# Nanobody design against dephospho-CoA kinase

The target is dephospho-CoA kinase from a Clostridiales bacterium.

Target sequence: MLRFGITGRSGTGKSTVAALFAPYGVHHLDADRVVHDLYSPGSPCAAAVAARFGGDLLTGEGRVDRRRLGQIVFADPGALRDLERIVHRFVGEEIAAVEAEQARLGARALLVDAIALIEGGQHTGPLVVVTAPYALQLARIMARDGIDEAAARARLDAQKPESFFLDHADYVIHNTGDLEALRRQVDEVAARLGLLP

Starting nanobody, numbered sequentially along the chain: QVQLVQSGGGLVQAGGSLRLSCAASVRLSIATDMGWYRQAPGKQRELVADIEGDGTTSYADSGKGRFTISRDNAKNTVYLQMNRLKPEDTAVYYCHALHLFNPSESAWGQGTQVTVSS

Predicted starting complex, target first:
Amino acid sequence: MLRFGITGRSGTGKSTVAALFAPYGVHHLDADRVVHDLYSPGSPCAAAVAARFGGDLLTGEGRVDRRRLGQIVFADPGALRDLERIVHRFVGEEIAAVEAEQARLGARALLVDAIALIEGGQHTGPLVVVTAPYALQLARIMARDGIDEAAARARLDAQKPESFFLDHADYVIHNTGDLEALRRQVDEVAARLGLLP
Amino acid sequence: QVQLVQSGGGLVQAGGSLRLSCAASVRLSIATDMGWYRQAPGKQRELVADIEGDGTTSYADSGKGRFTISRDNAKNTVYLQMNRLKPEDTAVYYCHALHLFNPSESAWGQGTQVTVSS
């Protein structure tokens, strides 16, 4: 089963691109949801966190006390690095498990929405980067988040620059706002990835 | 790199109310937890309230029943509503974002002074 990643700056239209891959038998995985669920009761990640940092970090329900965990790791750079290693390992294992289940269900590929994973050094296979003109990114953030231009610029400019994402890209999709042009680029990338309708 | 910008502090009489705001530079997601801490002069920074990405809240005993944390993910903003303020609530209040995947990219706000006079 093919695994590939998607990333890009806020406001580039990553969700639109992901939806255009769906006809090719591509399953979209939200990596933020994966990370969130690793702190839940019964998670092997939660158990590993408790083993490293103390069993009293688990609530009576088995949930990680993230407030207390923060107090430990932000006072100690070594503890912080250990927490990152644990989380990164279990995210990788969970993605592999989802991939195996989706293959069993007939999916042809897994598209990992991977902005945090790329910054953390996790590889998702080939990487698709979505770009858009700055003005389009700005307009989309303003409309989506209900904020003025100054606030939107501040939020957009605090992200890593476009060059950071492009330096990691195997494929680039340019979102100019034209949906048919966007679809054509998705079709071309799908063909290059060996994905046929 | 999340940047957090705080506002809403100041001087208030005992029994009064303040609302603190914390605006994030990037979109807050379910994988980002937000919290409020405070530090009085000569004391250690202590947690006041936290709100997880799914909306789950918890409160330290010192503010339970008087303080309410909320988040507006559309505005990338977290609030701390502080009611029935007491002189012992006087502190610098800090917003914190915990990045669940890359904890080393977690961030603190710049701090805002709250002073409660008798």

All structures and effects of sequence changes here are computed predictions, not measurements.

## CDR1 and CDR2 near target D32 and R63

Trial 1 applies I30P in CDR1 and T56R in CDR2, a pair predicted to be detrimental to binding. Proline touches the same target residues as isoleucine: D32, R33 and H36. Binder T56 has no lasting contact, whereas arginine rests against target R63, bringing like charges together. That repulsion or proline's backbone constraint could be the cost. The starting design remains the baseline, the best design so far, on which each trial builds.

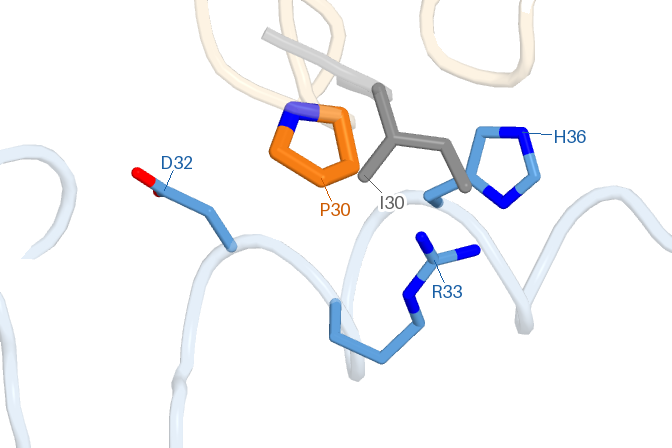
I30P beside target D32, R33 and H36, with the old side chain gray, the new one orange and target residues blue. Throughout, dashed lines are the polar contacts of just the one model drawn; the text follows the consensus of the predictions, so the two can differ.

## CDR3 near target Y39 and H88, with supporting loops

Trial 2 combines D54E in CDR2 with L100F and N102D in CDR3, and predicted binding ends up far worse. In the baseline, binder L100 lies against target Y39 and R66, N102 hydrogen-bonds to target H88 and the A116 backbone, and D54 only grazes the target. The variant cannot be placed reliably, so its contacts are unknown. The baseline stays.

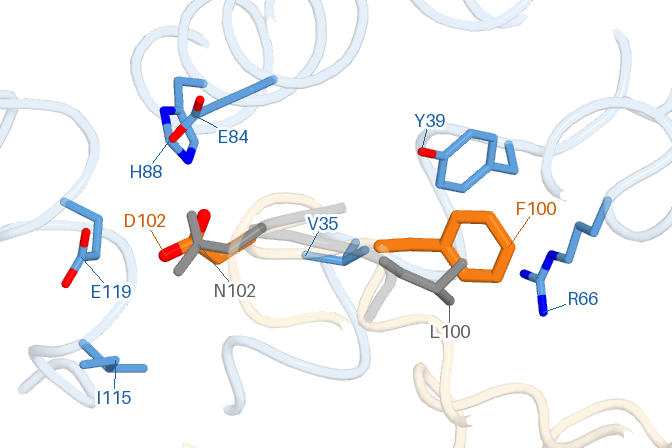
L100F and N102D, with target Y39, R66, H88 and E119.

In trial 3, the CDR3 swaps H99P and F101Y should raise affinity. Tyrosine keeps phenylalanine's contacts with target V35, H88, V91, A116 and L117, including the backbone hydrogen bond to H88. Position 99 contributes little contact either way. The contacts do not explain the gain, though proline may stiffen the loop in a useful shape. Both swaps enter the baseline.

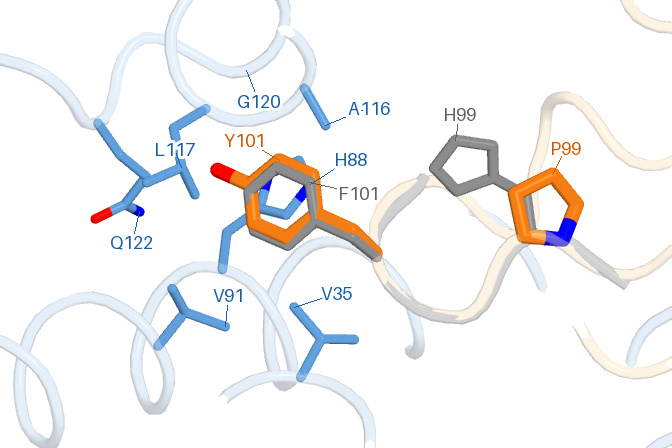
F101Y and H99P, with target V35, H88, V91, A116 and L117.

Trial 4 makes one swap per loop, S29T, T56R and S106H, and this binder is expected to bind more tightly than the baseline. Threonine retains the hydroxyl and the hydrogen bond to target D32, while histidine takes over serine's contact with target F74. Binder R56 again meets target R63, which loses its salt bridge to binder E52. The source of the gain is unclear, but R56 is evidently tolerable here, shifting suspicion in trial 1 toward I30P. All three swaps carry forward.

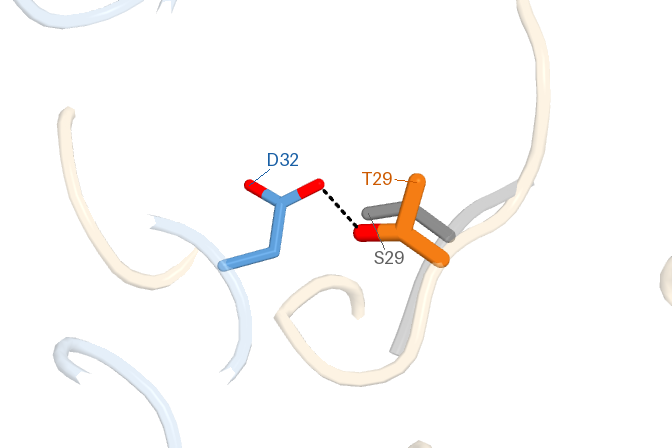
S29T beside target D32.

With T29P, D54E and L100S in trial 5, predicted affinity falls steeply. Proline touches target D32 and I115 but has no hydroxyl to bond with D32. Binder D54 hydrogen-bonds to target H36 in this baseline, and the longer glutamate does not. Serine gives up leucine's packing and backbone hydrogen bond with target Y39. Any of these losses could matter, and none of the swaps is kept.

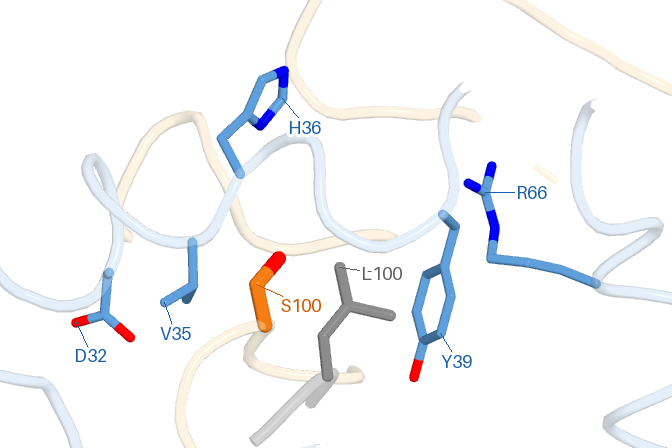
L100S among target V35, H36, Y39 and R66.

In trial 6, R56K, L100S and S104I probably lower affinity a great deal, according to the prediction. Lysine keeps the like charge near target R63 without arginine's packing, and S100 again loses hold of target Y39. At CDR3 position 104, isoleucine touches target L80 and E84, but serine's hydrogen bonds to E84 disappear, leaving a greasy side chain against a carboxylate. The baseline is unchanged.

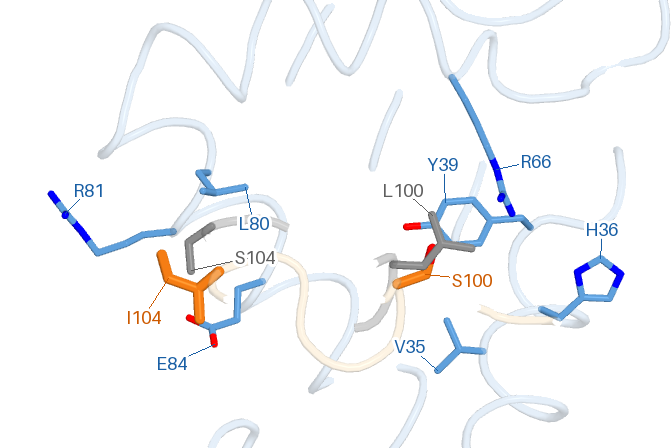
L100S and S104I, with target Y39, L80 and E84.

## CDR3 along target L80 to H88, with CDR1

Trial 7 applies T29D, A31N and P103E, which are predicted to be very harmful to binding. Binder T29 and A31 in CDR1 both adjoin target D32, while P103 in CDR3 lies against target L80, L83 and E84. No dependable structure emerges for the variant. Placing acids beside target D32 and E84 is a plausible cause, and the swaps are dropped.

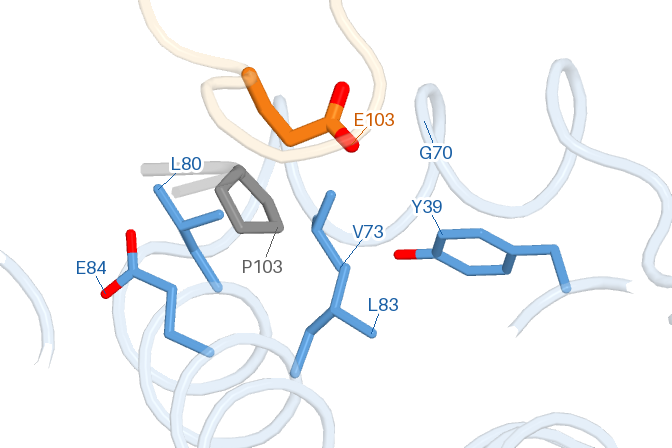
P103E near target L80, L83 and E84.

As for N102R and S104D in trial 8, modelled binding ends up much weaker. Arginine trades asparagine's hydrogen bond to target H88 for a salt bridge with target E84 and a hydrogen bond to the E119 backbone. Aspartate replaces serine's hydrogen bonds to E84 with a like-charge encounter, and binder L100 loses its bond to target Y39. The new salt bridge apparently cannot compensate, so the baseline stands.

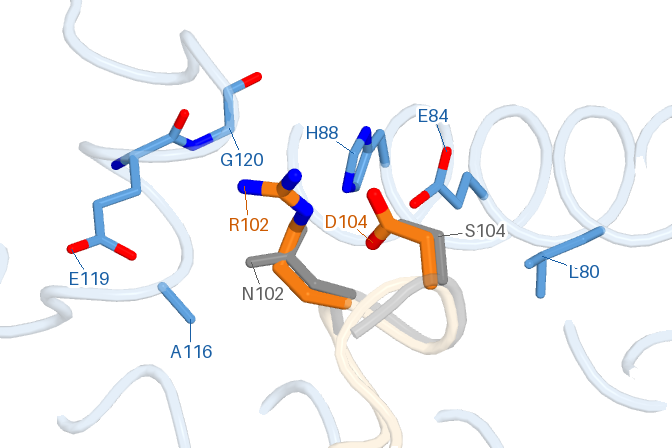
N102R and S104D, with target E84, H88 and E119.

In trial 9, Y101V and P103A should lower affinity. Valine keeps the backbone hydrogen bond to target H88 but no longer reaches target V91 or L117, and tyrosine's hydrogen bond to target Q122, present in this baseline, goes too. Alanine gains a backbone hydrogen bond to target E84 but leaves target L83. Both smaller side chains probably leave hydrophobic surface uncovered. Neither is kept.

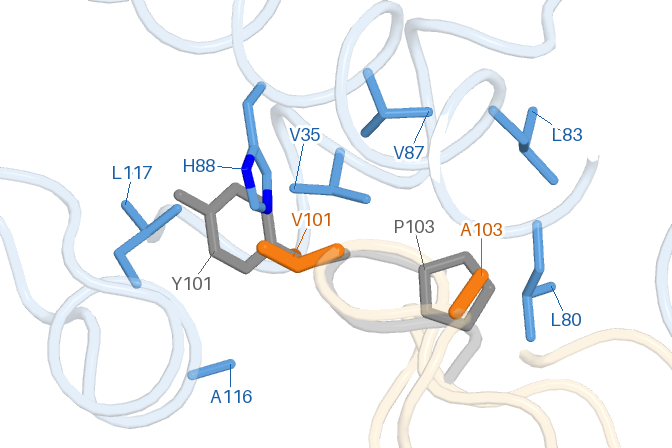
Y101V and P103A, with target V35, L83, H88 and L117.

The trial 10 binder, with D33L in CDR1 and P103R, is expected to bind far less tightly than the baseline. Leucine still touches target R66 but cannot form aspartate's salt bridge. Arginine leaves target L83 and E84 to lie along F74 and L80. The whole nanobody repositions, forming other salt bridges while CDR1 loses packing against target D32 and R33, so the cause is hard to localize. The baseline stays.

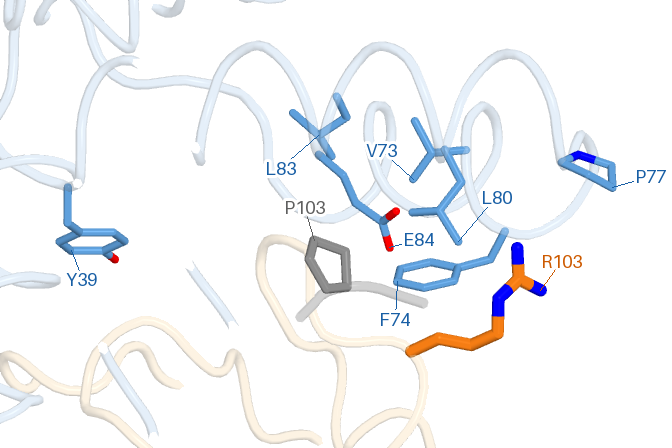
P103R near target F74, L80, L83 and E84.

## Target V35, V91 and F74

With A31L, H96L and Y101K in trial 11, predicted affinity falls. Binder L31 adds contact with target H36, but its neighbors T29 and I30 lose packing against target D32, perhaps through crowding. In CDR3, L96 touches target F74 as histidine does. Lysine forms a salt bridge with target D113 while abandoning target V91, A116 and L117, which may be a poor trade at a largely hydrophobic site. The swaps are discarded.

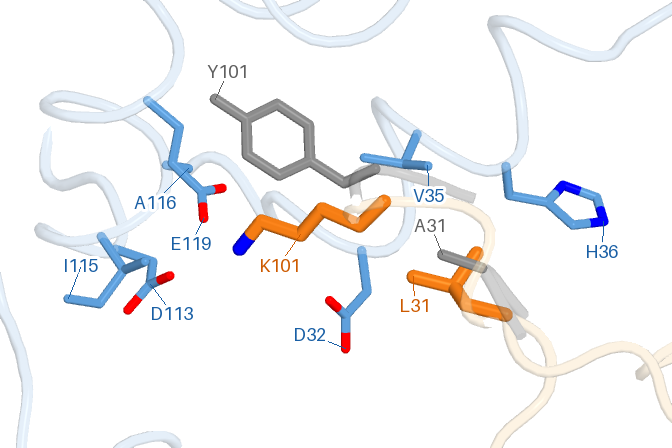
Y101K and A31L, with target D32, V35, H36 and D113.

In trial 12, the CDR3 swaps L98F and Y101L probably boost computed affinity. Phenylalanine preserves the contact with target F74, now ring against ring. Leucine touches target V35, V91 and E119 and keeps the backbone hydrogen bond to H88, while binder N102 gains a hydrogen bond to target E119. Unlike valine or lysine, leucine still reaches V91, suggesting that hydrophobic reach matters more than a ring. Credit cannot be divided, and both swaps join the baseline.

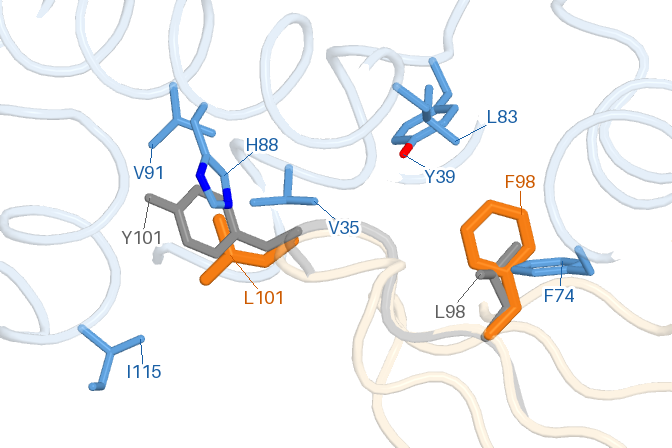
Y101L and L98F, with target V35, F74, H88 and V91.

## The surfaces around target H36, Y39 and E84

Trial 13 applies S58T in CDR2 and L100Y, which are predicted to be detrimental to binding. Position 58 goes from brushing target R67 to no persistent contact. Tyrosine keeps leucine's contacts with target Y39 and R66 and adds V35 and H36, but binder D33 stops packing against R66 and L101 leaves target E119. The larger ring may displace its neighbors. The baseline is retained.

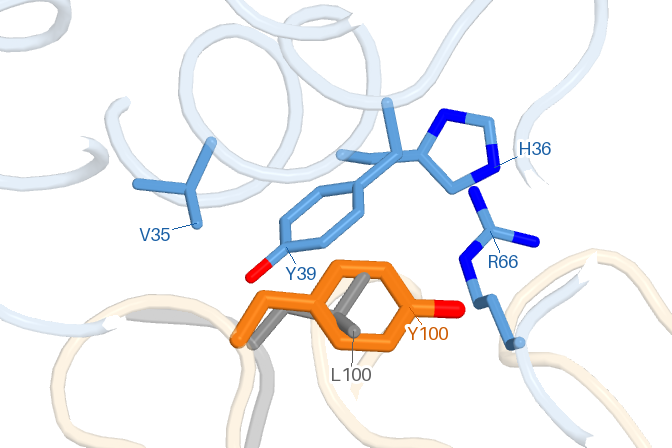
L100Y among target V35, H36, Y39 and R66.

As for L100Y, N102H and P103R in trial 14, predicted binding ends up far worse. The nanobody sits differently, and Y100 touches target Y39 without the backbone hydrogen bond. Histidine bonds to target E119 but not H88, and arginine leaves target L83 and E84 for a salt bridge with E119. Binder L101 and S104 also lose backbone bonds to the target, suggesting that CDR3 is out of register. Nothing carries forward.

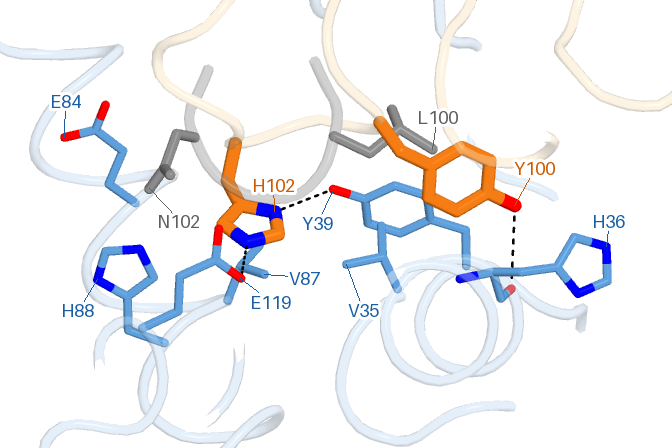
N102H and L100Y, with target Y39, E84, H88 and E119.

In trial 15, I30W, E52D and H96I should lower affinity sharply. Tryptophan retains the contacts with target D32, R33 and H36, and I96 still meets target F74. The clearest loss is in CDR2, where aspartate, one carbon shorter than glutamate, no longer makes the salt bridge with target R66. Reach may matter as much as charge, although the other swaps could contribute. The baseline stays.

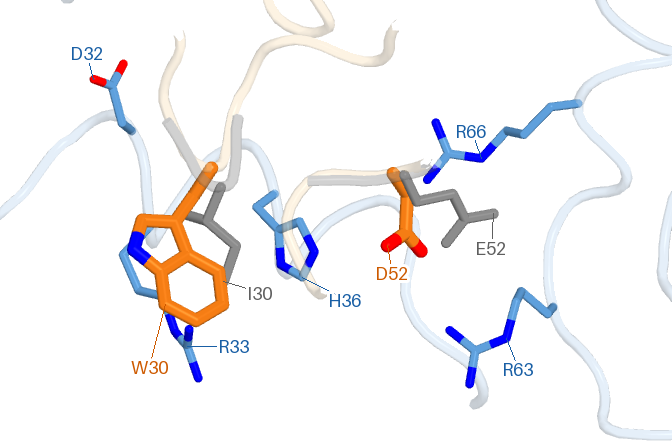
I30W and E52D, with target D32, R33, H36 and R66.

The trial 16 binder, with L101F and S104F, is expected to bind less tightly than the baseline. Restored F101 regains contact with target A116 and L117, but binder N102 loses target E119. F104 spreads across target L80, R81 and E84 at the expense of serine's hydrogen bonds to E84. Broader packing apparently does not make up for the lost polar contacts, and both swaps are dropped.

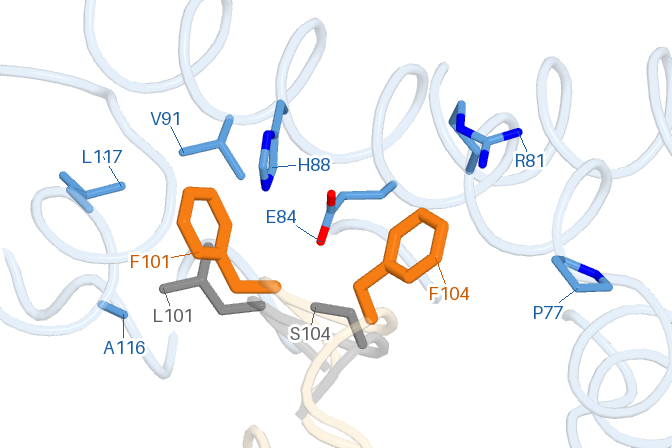
L101F and S104F, with target R81, E84, V91 and L117.

With R56Y and L100I in trial 17, predicted affinity falls a long way. Tyrosine touches target R63 without charge repulsion, and binder E52 regains its salt bridge there, both seemingly helpful. Isoleucine, however, touches target V35 and Y39 while losing R66 and the backbone hydrogen bond to Y39. Its branching close to the backbone may distort the loop, though the swaps are not tested separately. The baseline holds.

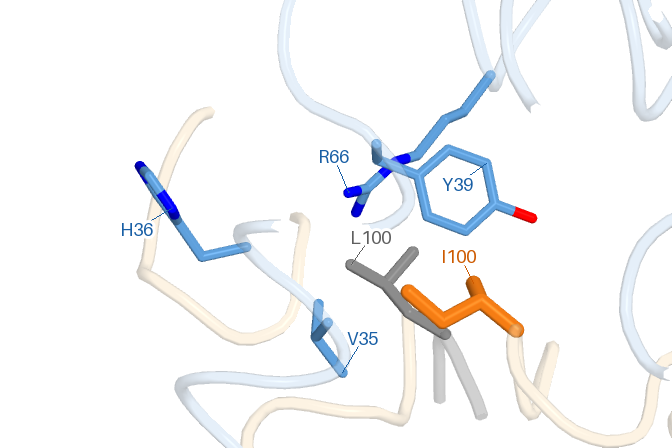
L100I among target V35, H36, Y39 and R66.

In trial 18, I30P, A31F and S58E probably lower computed affinity substantially. Proline now touches only target D32, and phenylalanine leaves D32 for the target's own A31 and V35. Binder E58 finds no stable partner. Binder T29 and D54 lose their hydrogen bonds to target D32 and H36, suggesting that rigidity or bulk unseats CDR1. These swaps are not kept.

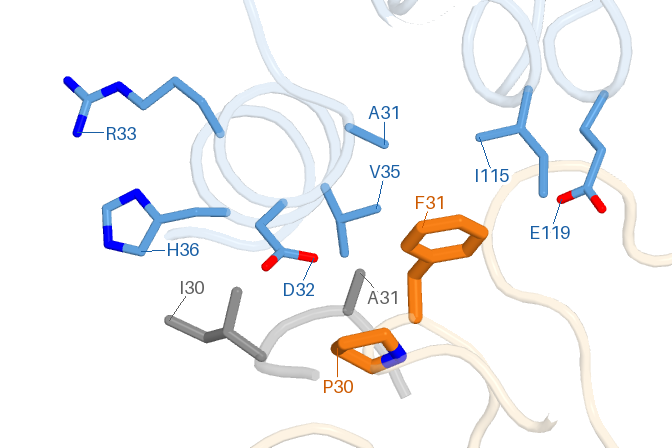
A31F and I30P, with target A31, D32, V35 and H36.

## The whole interface

The best design comes from trial 12 and carries S29T, T56R, L98F, H99P, F101L and S106H. It is predicted to bind far better than the starting nanobody, with a confidently modelled interface.

Final sequence: QVQLVQSGGGLVQAGGSLRLSCAASVRLTIATDMGWYRQAPGKQRELVADIEGDGRTSYADSGKGRFTISRDNAKNTVYLQMNRLKPEDTAVYYCHAFPLLNPSEHAWGQGTQVTVSS

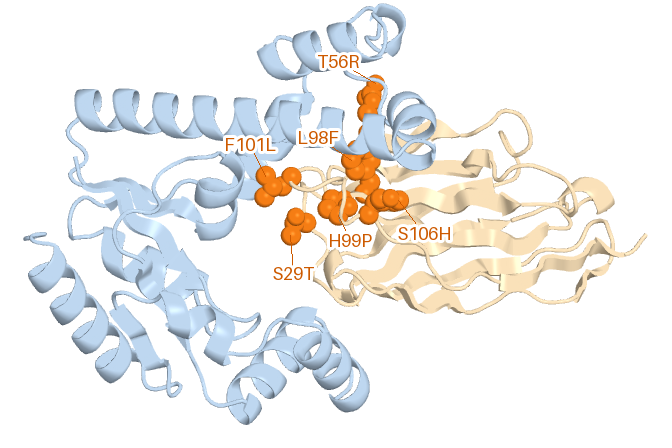
The final complex, with the target pale blue, the binder pale orange and side chains that differ from the start as orange spheres.

Because swaps come in groups, the preferences at individual positions are inferences. The predictions favor a CDR3 that combines hydrophobic packing with backbone hydrogen bonds. That means leucine at binder position 100 against target Y39 and R66, leucine or an aromatic residue at 101 reaching target V35 and V91, and proline at 103 against target L83. Small polar side chains suit the adjoining positions: N102 for target H88 and E119, and S104 for target E84. Binder H96, F98 and H106 offer rings to target F74.

In the other loops, the predictions favor a hydroxyl at binder position 29 for target D32, followed by I30 and a small A31. Binder D33 and E52 supply negative charge to target R66, and D54 hydrogen-bonds to target H36.

The predictions disfavor designs that replace binder L100 or P103, shorten E52, put proline or bulk at positions 29 to 31, or bring acids beside target D32 and E84. They also argue against trading established hydrogen bonds for extra packing or a new salt bridge.